Engineer: What surface of the target does this binder cover? The target is a ubiquinol-cytochrome c chaperone domain-containing protein from Aureimonas, possibly one domain of a longer chain, and the binder is a 71-residue minibinder.
Target sequence: MGILARFRRDRLNRRIVDQLWEQVVAAARDPVRFTEGGLPDTLEGRFEALSLEMIAVLNRISIEPDLKALSQDLVDRFMTDIDHSMREIGISYLAVPKRMRKFAARFYTRVRDCQPAMAEGDAASLADALARTVLSEAVGGRPDAASALAHHMIQQQARYAALTNEQILAGRLLEPPKTETA
Starting binder sequence: MILEKFYKILEEKIEKHFKKNNLIVQIVLRSFLRRYYYYLRRFFKENQDPEKQLKAIKEFMEFIEELLKEN

The two are predicted to dock like this:
Amino acid sequence: MGILARFRRDRLNRRIVDQLWEQVVAAARDPVRFTEGGLPDTLEGRFEALSLEMIAVLNRISIEPDLKALSQDLVDRFMTDIDHSMREIGISYLAVPKRMRKFAARFYTRVRDCQPAMAEGDAASLADALARTVLSEAVGGRPDAASALAHHMIQQQARYAALTNEQILAGRLLEPPKTETA
Amino acid sequence: MILEKFYKILEEKIEKHFKKNNLIVQIVLRSFLRRYYYYLRRFFKENQDPEKQLKAIKEFMEFIEELLKEN
């Protein structure tokens, strides 16, 4: 029956989205971004790291017809994670919606400002955008690290470009650890 | 329900405002609309005053319109 297969597919897609999301988080936590990359190790700096990683992933998957639904689901997962994180650190129920508007607007502007240069692999243009936005004084970053951060993000995008659609649909963004035999 | 009609209008506005070549932007805005619809729906359940409900819708509409302005 088609109805039962549809319910089963919905559950599988959620597991894949969660698996991909956890890898986005792991990649965004790479210490190099906060040391050589100039991001502050604060809530704001971690949001910027996640935003940049999401842009790199979306540059790979959003243009693929077979991955369009996954692209939407992954961004939805990002929004859910932001909401959850705010509530866990004690931001009041009444304040969460207004805080979410600020984060959504910030992510929207990061996409507008950083996505084209990142997609083209234009490190100089990306570094200029990063210095003005992600590494700006308002974030507490170090704008002089913009070139290092730009090269790192282009490297991340190249990793995602090397994956097949089938690998991504199976929940893979990062290379697994080498297999160890028991 | 008035909130569902409002949400549909905003989704159509986003699609009309951005051409197909702005797909990532549409994904981001659609995701935020879905999340914020959840906030408004909960706010409506907890606040039955129609004037407070309409004010919340108006404030969100103004935010979206400001975000969609191009420079």

Analyst: It covers a mostly helical face. The middle is largely nonpolar, with the target's Leu58, Val111, Phe107, Tyr108, Ala104 and Ala105, and Met100 and Pro97 further along. Acidic Asp76 and Asp83 line one side, Arg101 and Arg112 add positive charge, and Tyr93 sits in a loop. The binder's second helix, roughly residues 24 to 46, lies across most of this, with help from Phe18 on helix 1 and Phe63 and Leu67 on helix 3. The structures and the binding changes discussed here are all computed; nobody has observed them in an experiment.

Engineer: Start with K8Q + E70Q. Does this variant make a weaker binder of the target?

Analyst: In the starting design, neither Lys8 on helix 1 nor Glu70 on helix 3 holds a steady target contact. The variant is not weaker; it is predicted to be stronger, so both mutations join the baseline. Gln70 now hydrogen-bonds to the target's Arg112, while Gln8 still touches nothing. The new hydrogen bond may help, but the two mutations aren't separated.

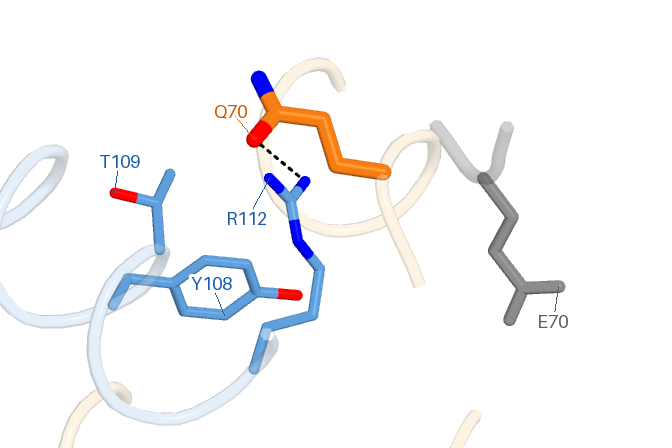
Close-up of E70Q, with the old side chain in gray, the new one in orange and the target's Tyr108, Thr109 and Arg112 in blue. Only one of the repeated predictions is pictured each time, with dashes for its possible hydrogen bonds; the description keeps to bonds found in a majority of the models.

Engineer: Next, E4S + Q8L + L29V + Y38V. Is binding diminished?

Analyst: In the baseline, Glu4 packs against the target's Ile3, Leu29 against Tyr108, and Tyr38 against Leu4 and Phe7; Gln8 is free. Binding is predicted to be greatly diminished, and the baseline stays. Ser4 and Val38 lose their contacts, Leu8 makes none, and Val29 only grazes Tyr108. Smaller side chains probably leave less nonpolar contact, though no single mutation can be blamed.

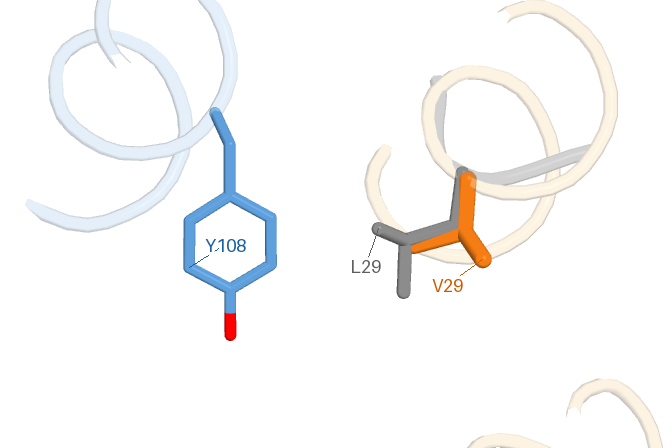
Close-up of L29V beside the target's Tyr108.

Engineer: I24H + L67V: is that a neutral change as far as binding goes?

Analyst: Ile24 packs among the target's Leu58, Asn59, Val111 and Gln115. Leu67 packs on Ala105 and Tyr108, and its backbone hydrogen-bonds to Tyr108. The change is not neutral; it is predicted to be strongly detrimental, and the baseline is kept. His24 gains hydrogen bonds to Asn59 and Ser62, yet Val67 loses Ala105 and the backbone hydrogen bond. A likely reason is that a polar ring and a shorter side chain suit this nonpolar area poorly, even with new hydrogen bonds.

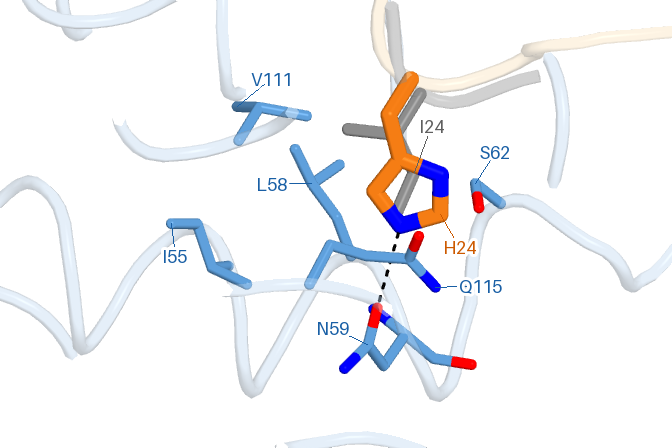
Close-up of I24H with the target's Ile55, Leu58, Asn59, Ser62, Val111 and Gln115.

Engineer: Does I27P + R41L give a weaker binder?

Analyst: Ile27 packs on the target's Ser71, Gln72 and Val75, and its backbone hydrogen-bonds to Gln72. Arg41 just brushes Leu4. Yes, it is predicted to be a far weaker binder, so neither mutation is kept. Pro27 retains the backbone hydrogen bond but loses Ser71, and Leu41 touches nothing. Proline is a poor fit within a helix, which probably contributes.

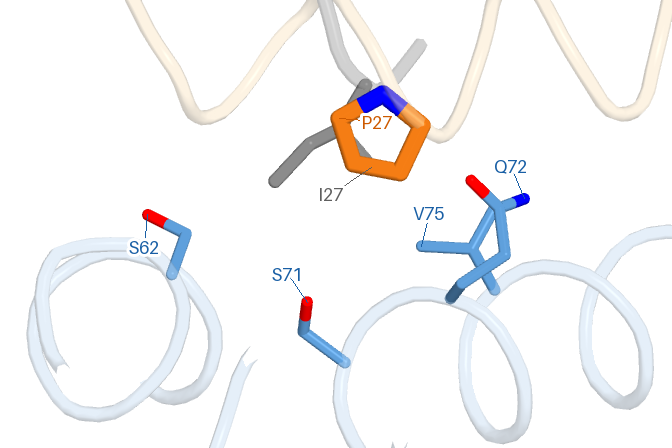
Close-up of I27P with the target's Ser62, Ser71, Gln72 and Val75.

Engineer: And Y7F + R30N + R34Q + Y37M? Is binding diminished in this variant?

Analyst: Tyr7 packs on the target's Ile3 and Phe7, Tyr37 on Leu4, and Arg34 on Phe7 while forming a salt bridge with Asp76. Arg30 makes only slight contact with Gln72. Binding is predicted to be severely diminished, and the baseline is unchanged. Asn30 gains a hydrogen bond to Gln72, but Phe7, Gln34 and Met37 all lose steady contact. Losing the positive charge opposite Asp76 is a plausible part of the cost.

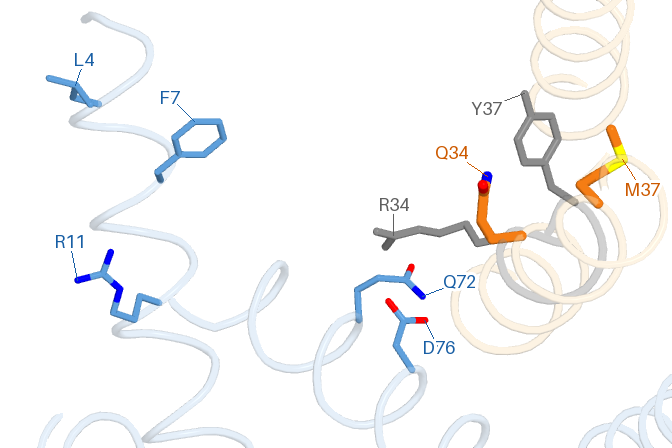
Close-up of R34Q and Y37M with the target's Leu4, Phe7, Arg11, Gln72 and Asp76.

Engineer: Is F18W + L68H neutral for binding?

Analyst: Phe18 and Leu68 both lie at the margin of the target's Tyr108, with only light contact in the baseline. The change is predicted to be detrimental, and it is dropped. Trp18 and His68 no longer reach Tyr108. So little contact was there to lose that the contacts don't fully explain the drop.

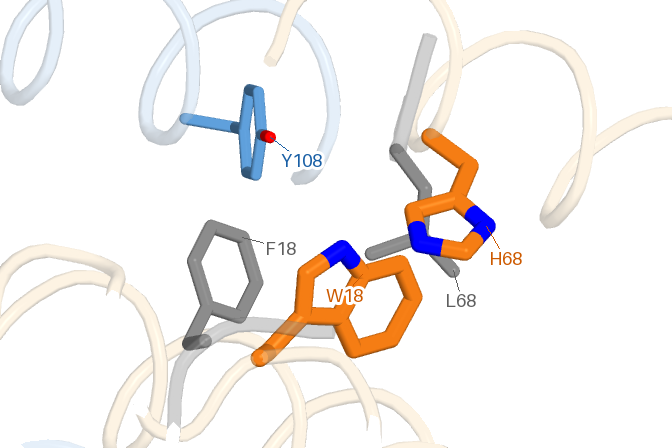
Close-up of F18W and L68H near the target's Tyr108.

Engineer: Would I27T + R35Y make this a weaker binder?

Analyst: Ile27 has the contacts already described. Arg35 hydrogen-bonds to and packs on the target's Thr80, and forms a salt bridge with Asp83. The variant is predicted to be weaker, so the baseline holds. Thr27 keeps its backbone hydrogen bond but, like Pro27, loses Ser71. Tyr35 hydrogen-bonds to Asp83 and packs on Met100. Threonine's smaller, more polar side chain may be the poorer match here, but the pair leaves that unproven.

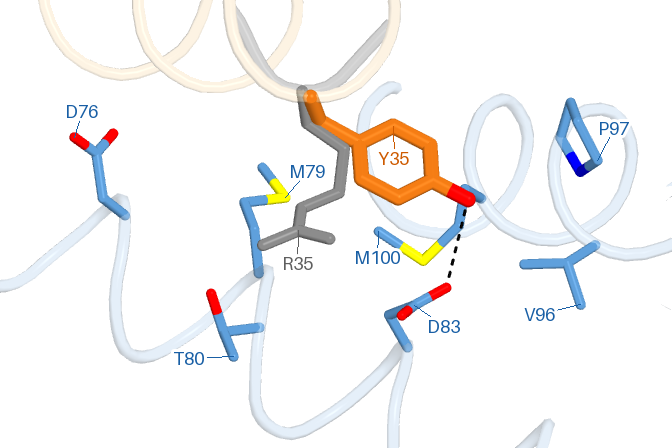
Close-up of R35Y with the target's Asp76, Met79, Thr80, Asp83, Val96, Pro97 and Met100.

Engineer: V25L + S31G + R35K + Y36F. Is binding diminished?

Analyst: Val25 packs on the target's Tyr108 and Val111. Ser31 hydrogen-bonds to Asp76 and packs around it, Arg35 engages Thr80 and Asp83, and Tyr36 packs on Pro97 and Arg101 with a hydrogen bond to Arg101. Binding is not diminished; it is predicted to be enhanced, and all four mutations enter the baseline. Leu25 keeps its neighbors, Gly31 makes only faint contact, Lys35 packs on Met79 and Met100, and Phe36 on Met100 and Arg101. Several polar contacts vanish, so the contact list alone doesn't explain the gain, nor does it show which mutation matters.

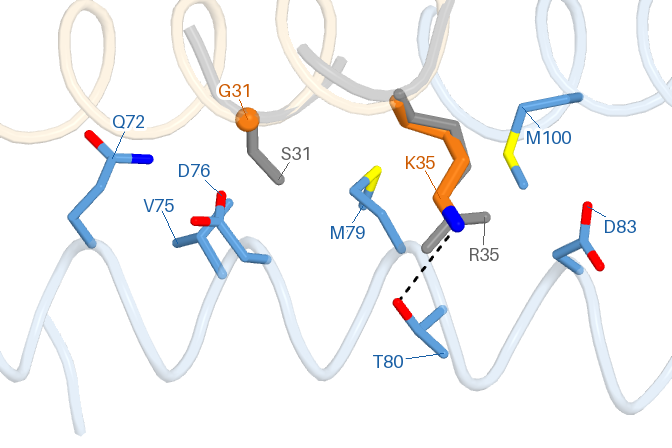
Close-up of R35K and S31G with the target's Gln72, Val75, Asp76, Met79, Thr80, Asp83 and Met100.

Engineer: With that new baseline, is R30K + E46R a neutral change?

Analyst: Arg30 lightly touches the target's Gln72, and Glu46 lightly touches Tyr93. Yes, it is predicted to be about neutral, and the baseline isn't replaced. Lys30 behaves like Arg30, keeping the positive charge, while Arg46 packs more firmly on Tyr93 without a predicted benefit.

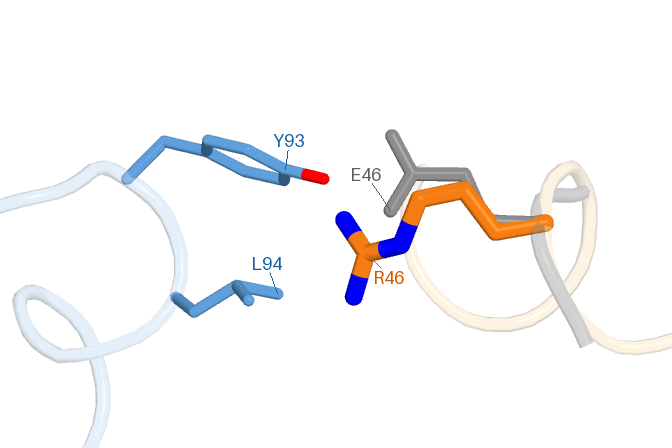
Close-up of E46R with the target's Tyr93 and Leu94.

Engineer: Does L25N + G31A + R42K + F63M weaken the binder?

Analyst: Leu25 packs on the target's Tyr108 and Val111, and Phe63 on Arg101 and Ala105. Arg42 packs on Tyr93 with Arg87's like charge nearby, and Gly31 makes only faint contact. Yes, this is predicted to be a much weaker binder, and none of it is carried forward. Asn25 loses Val111, Met63 trades Ala105 for Pro97 and Lys98, Ala31 packs on Val75 and Asp76, and Lys42 stays on Tyr93. Polar asparagine in a nonpolar spot is one likely contributor among four.

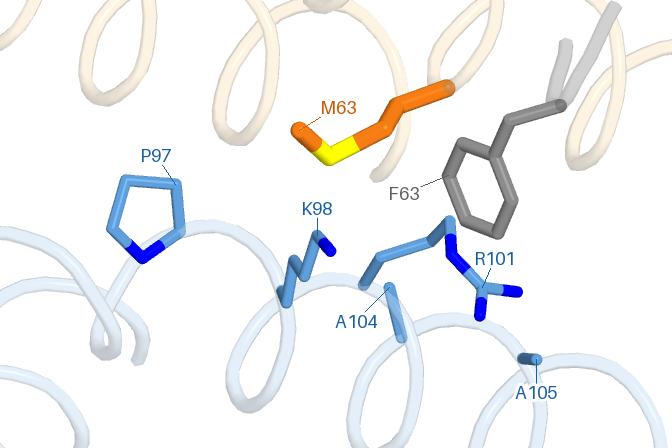
Close-up of F63M with the target's Pro97, Lys98, Arg101, Ala104 and Ala105.

Engineer: Is binding diminished by F36I + R42Q + F63W + L67Y?

Analyst: Phe36 packs on the target's Met100 and Arg101; Arg42, Phe63 and Leu67 sit as described before. Binding is predicted to be diminished, and the baseline remains. Ile36 loses steady contact, Gln42 stays on Tyr93, and Trp63 shifts to Pro97, Lys98 and Arg101. Tyr67 hydrogen-bonds to the backbone of Arg101 and Ala105 but gives up Tyr108. Losing the aromatic ring at 36 may matter, though three other mutations came with it.

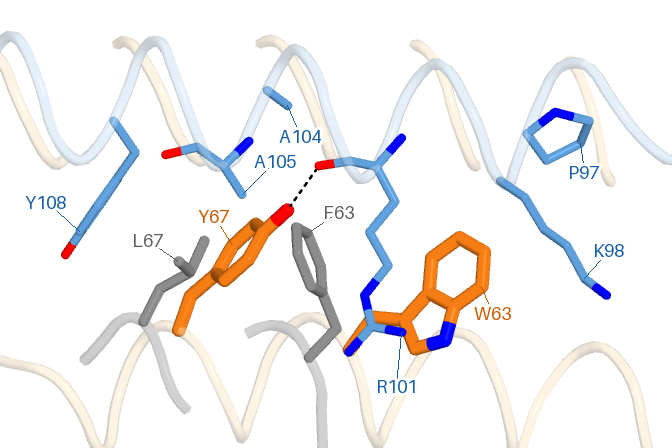
Close-up of L67Y and F63W with the target's Pro97, Lys98, Arg101, Ala104, Ala105 and Tyr108.

Engineer: F18H + L25F + K35L + F63L: neutral or not?

Analyst: Phe18 skims the target's Tyr108, Leu25 packs on Tyr108 and Val111, Lys35 on Met79 and Met100, and Phe63 on Arg101 and Ala105. It is not neutral; the prediction is strongly detrimental, and the baseline stands. His18 loses contact, Phe25 adds Arg112, Leu35 keeps both methionines, and Leu63 loses Ala105. The smaller side chain at 63 may cost contact, but the four can't be untangled.

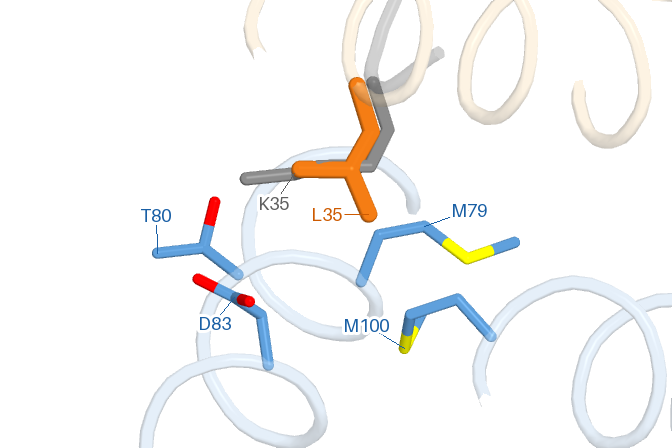
Close-up of K35L with the target's Met79, Thr80, Asp83 and Met100.

Engineer: Would R34K + K35Y make a weaker binder?

Analyst: Arg34 forms a salt bridge with the target's Asp76, and Lys35 packs on Met79 and Met100. The variant is not weaker, just about equivalent by prediction, so the baseline is retained. Lys34 preserves the salt bridge. Tyr35 keeps both methionines and hydrogen-bonds to Asp83, while the binder's Tyr39 loses its own hydrogen bond there. Keeping the positive charge at 34 likely explains why that swap is tolerated.

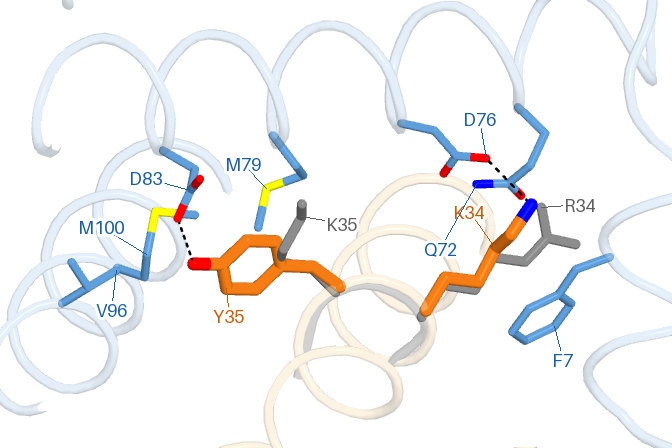
Close-up of K35Y and R34K with the target's Phe7, Gln72, Asp76, Met79, Asp83, Val96 and Met100.

Engineer: Is binding diminished in F36I + L68R?

Analyst: Phe36 packs on the target's Met100 and Arg101, and Leu68 barely meets Tyr108. Yes, it is predicted to be greatly diminished, and the baseline is kept. Ile36 now packs on Pro97 alone, and Arg68 still has only marginal contact. As in the earlier F36I variant, the aromatic ring against Arg101 is gone, a plausible reason for the loss.

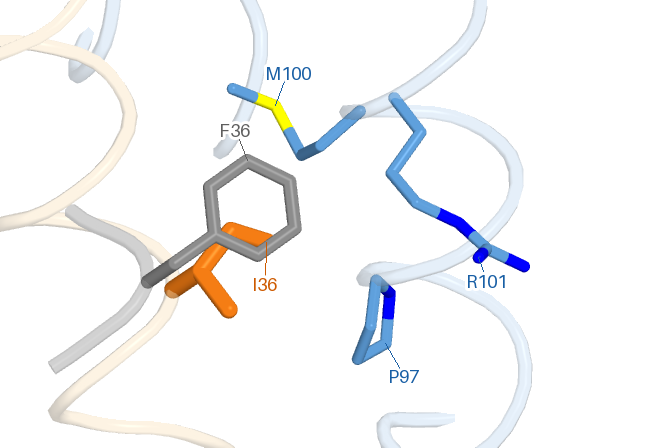
Close-up of F36I with the target's Pro97, Met100 and Arg101.

Engineer: Is K35V + Y39W + F63Y + Q70E a neutral change?

Analyst: Tyr39 hydrogen-bonds to the target's Asp83 and packs on Val96, Pro97 and Met100. Gln70 hydrogen-bonds to Arg112, and Lys35 and Phe63 are as before. The change is predicted to be strongly detrimental, and it is rejected. Trp39 hydrogen-bonds to the backbone of Tyr93 instead, Val35 loses Met100, and Tyr63 hydrogen-bonds to the backbone of Arg101 and Ala105 but no longer packs on Ala105. Glu70 keeps only a backbone hydrogen bond to Arg112. Asp83 loses its hydrogen bond from Tyr39 with no replacement, which may contribute.

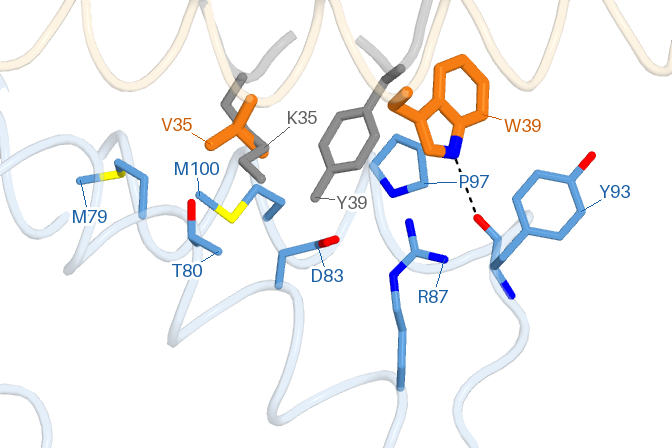
Close-up of Y39W and K35V with the target's Met79, Thr80, Asp83, Arg87, Tyr93, Pro97 and Met100.

Engineer: Which design is best overall, then?

Analyst: The baseline carrying K8Q, E70Q, V25L, S31G, R35K and Y36F, predicted to bind far more strongly than the starting design.
Final binder sequence: MILEKFYQILEEKIEKHFKKNNLILQIVLRGFLRKFYYYLRRFFKENQDPEKQLKAIKEFMEFIEELLKQN

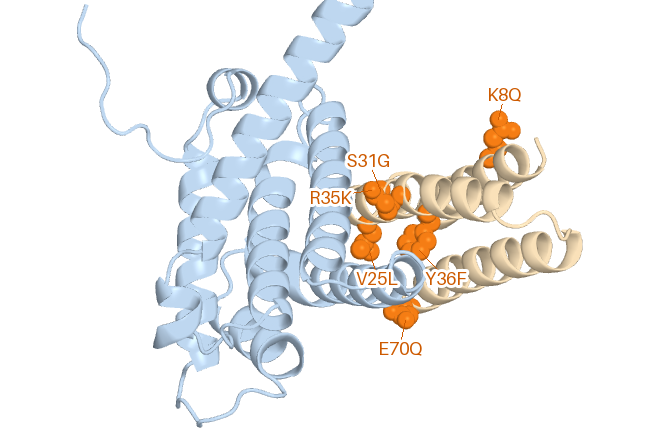
The whole final complex, with the target in pale blue, the binder in pale orange and the side chains that differ from the start as orange spheres.

Engineer: So what does this target want from a binder?

Analyst: The predictions favor a nonpolar second helix. Ile24, Leu25, Ile27, Val28, Leu29 and Phe32 cover the target's central patch, and polar replacements at 24, 25 and 27 appear only in losing variants, as does proline at 27. Phe36 looks worth keeping, since both isoleucine variants lose. Phe63 and Leu67 on helix 3 also look worth keeping: every replacement tried there sits in a losing variant, though never alone.

Around that patch, position 34 favors a positive charge facing Asp76: lysine is tolerated alongside K35Y, while glutamine appears in a large loss. Tyr39 is best left reaching Asp83. Position 35 seems more flexible, with lysine and tyrosine both acceptable in the final setting, and Gln70 suits Arg112. Avoid trading nonpolar packing for a new hydrogen bond; I24H and L67Y both gain such bonds within weaker variants. Because mutations came in groups, these remain leads to test one at a time.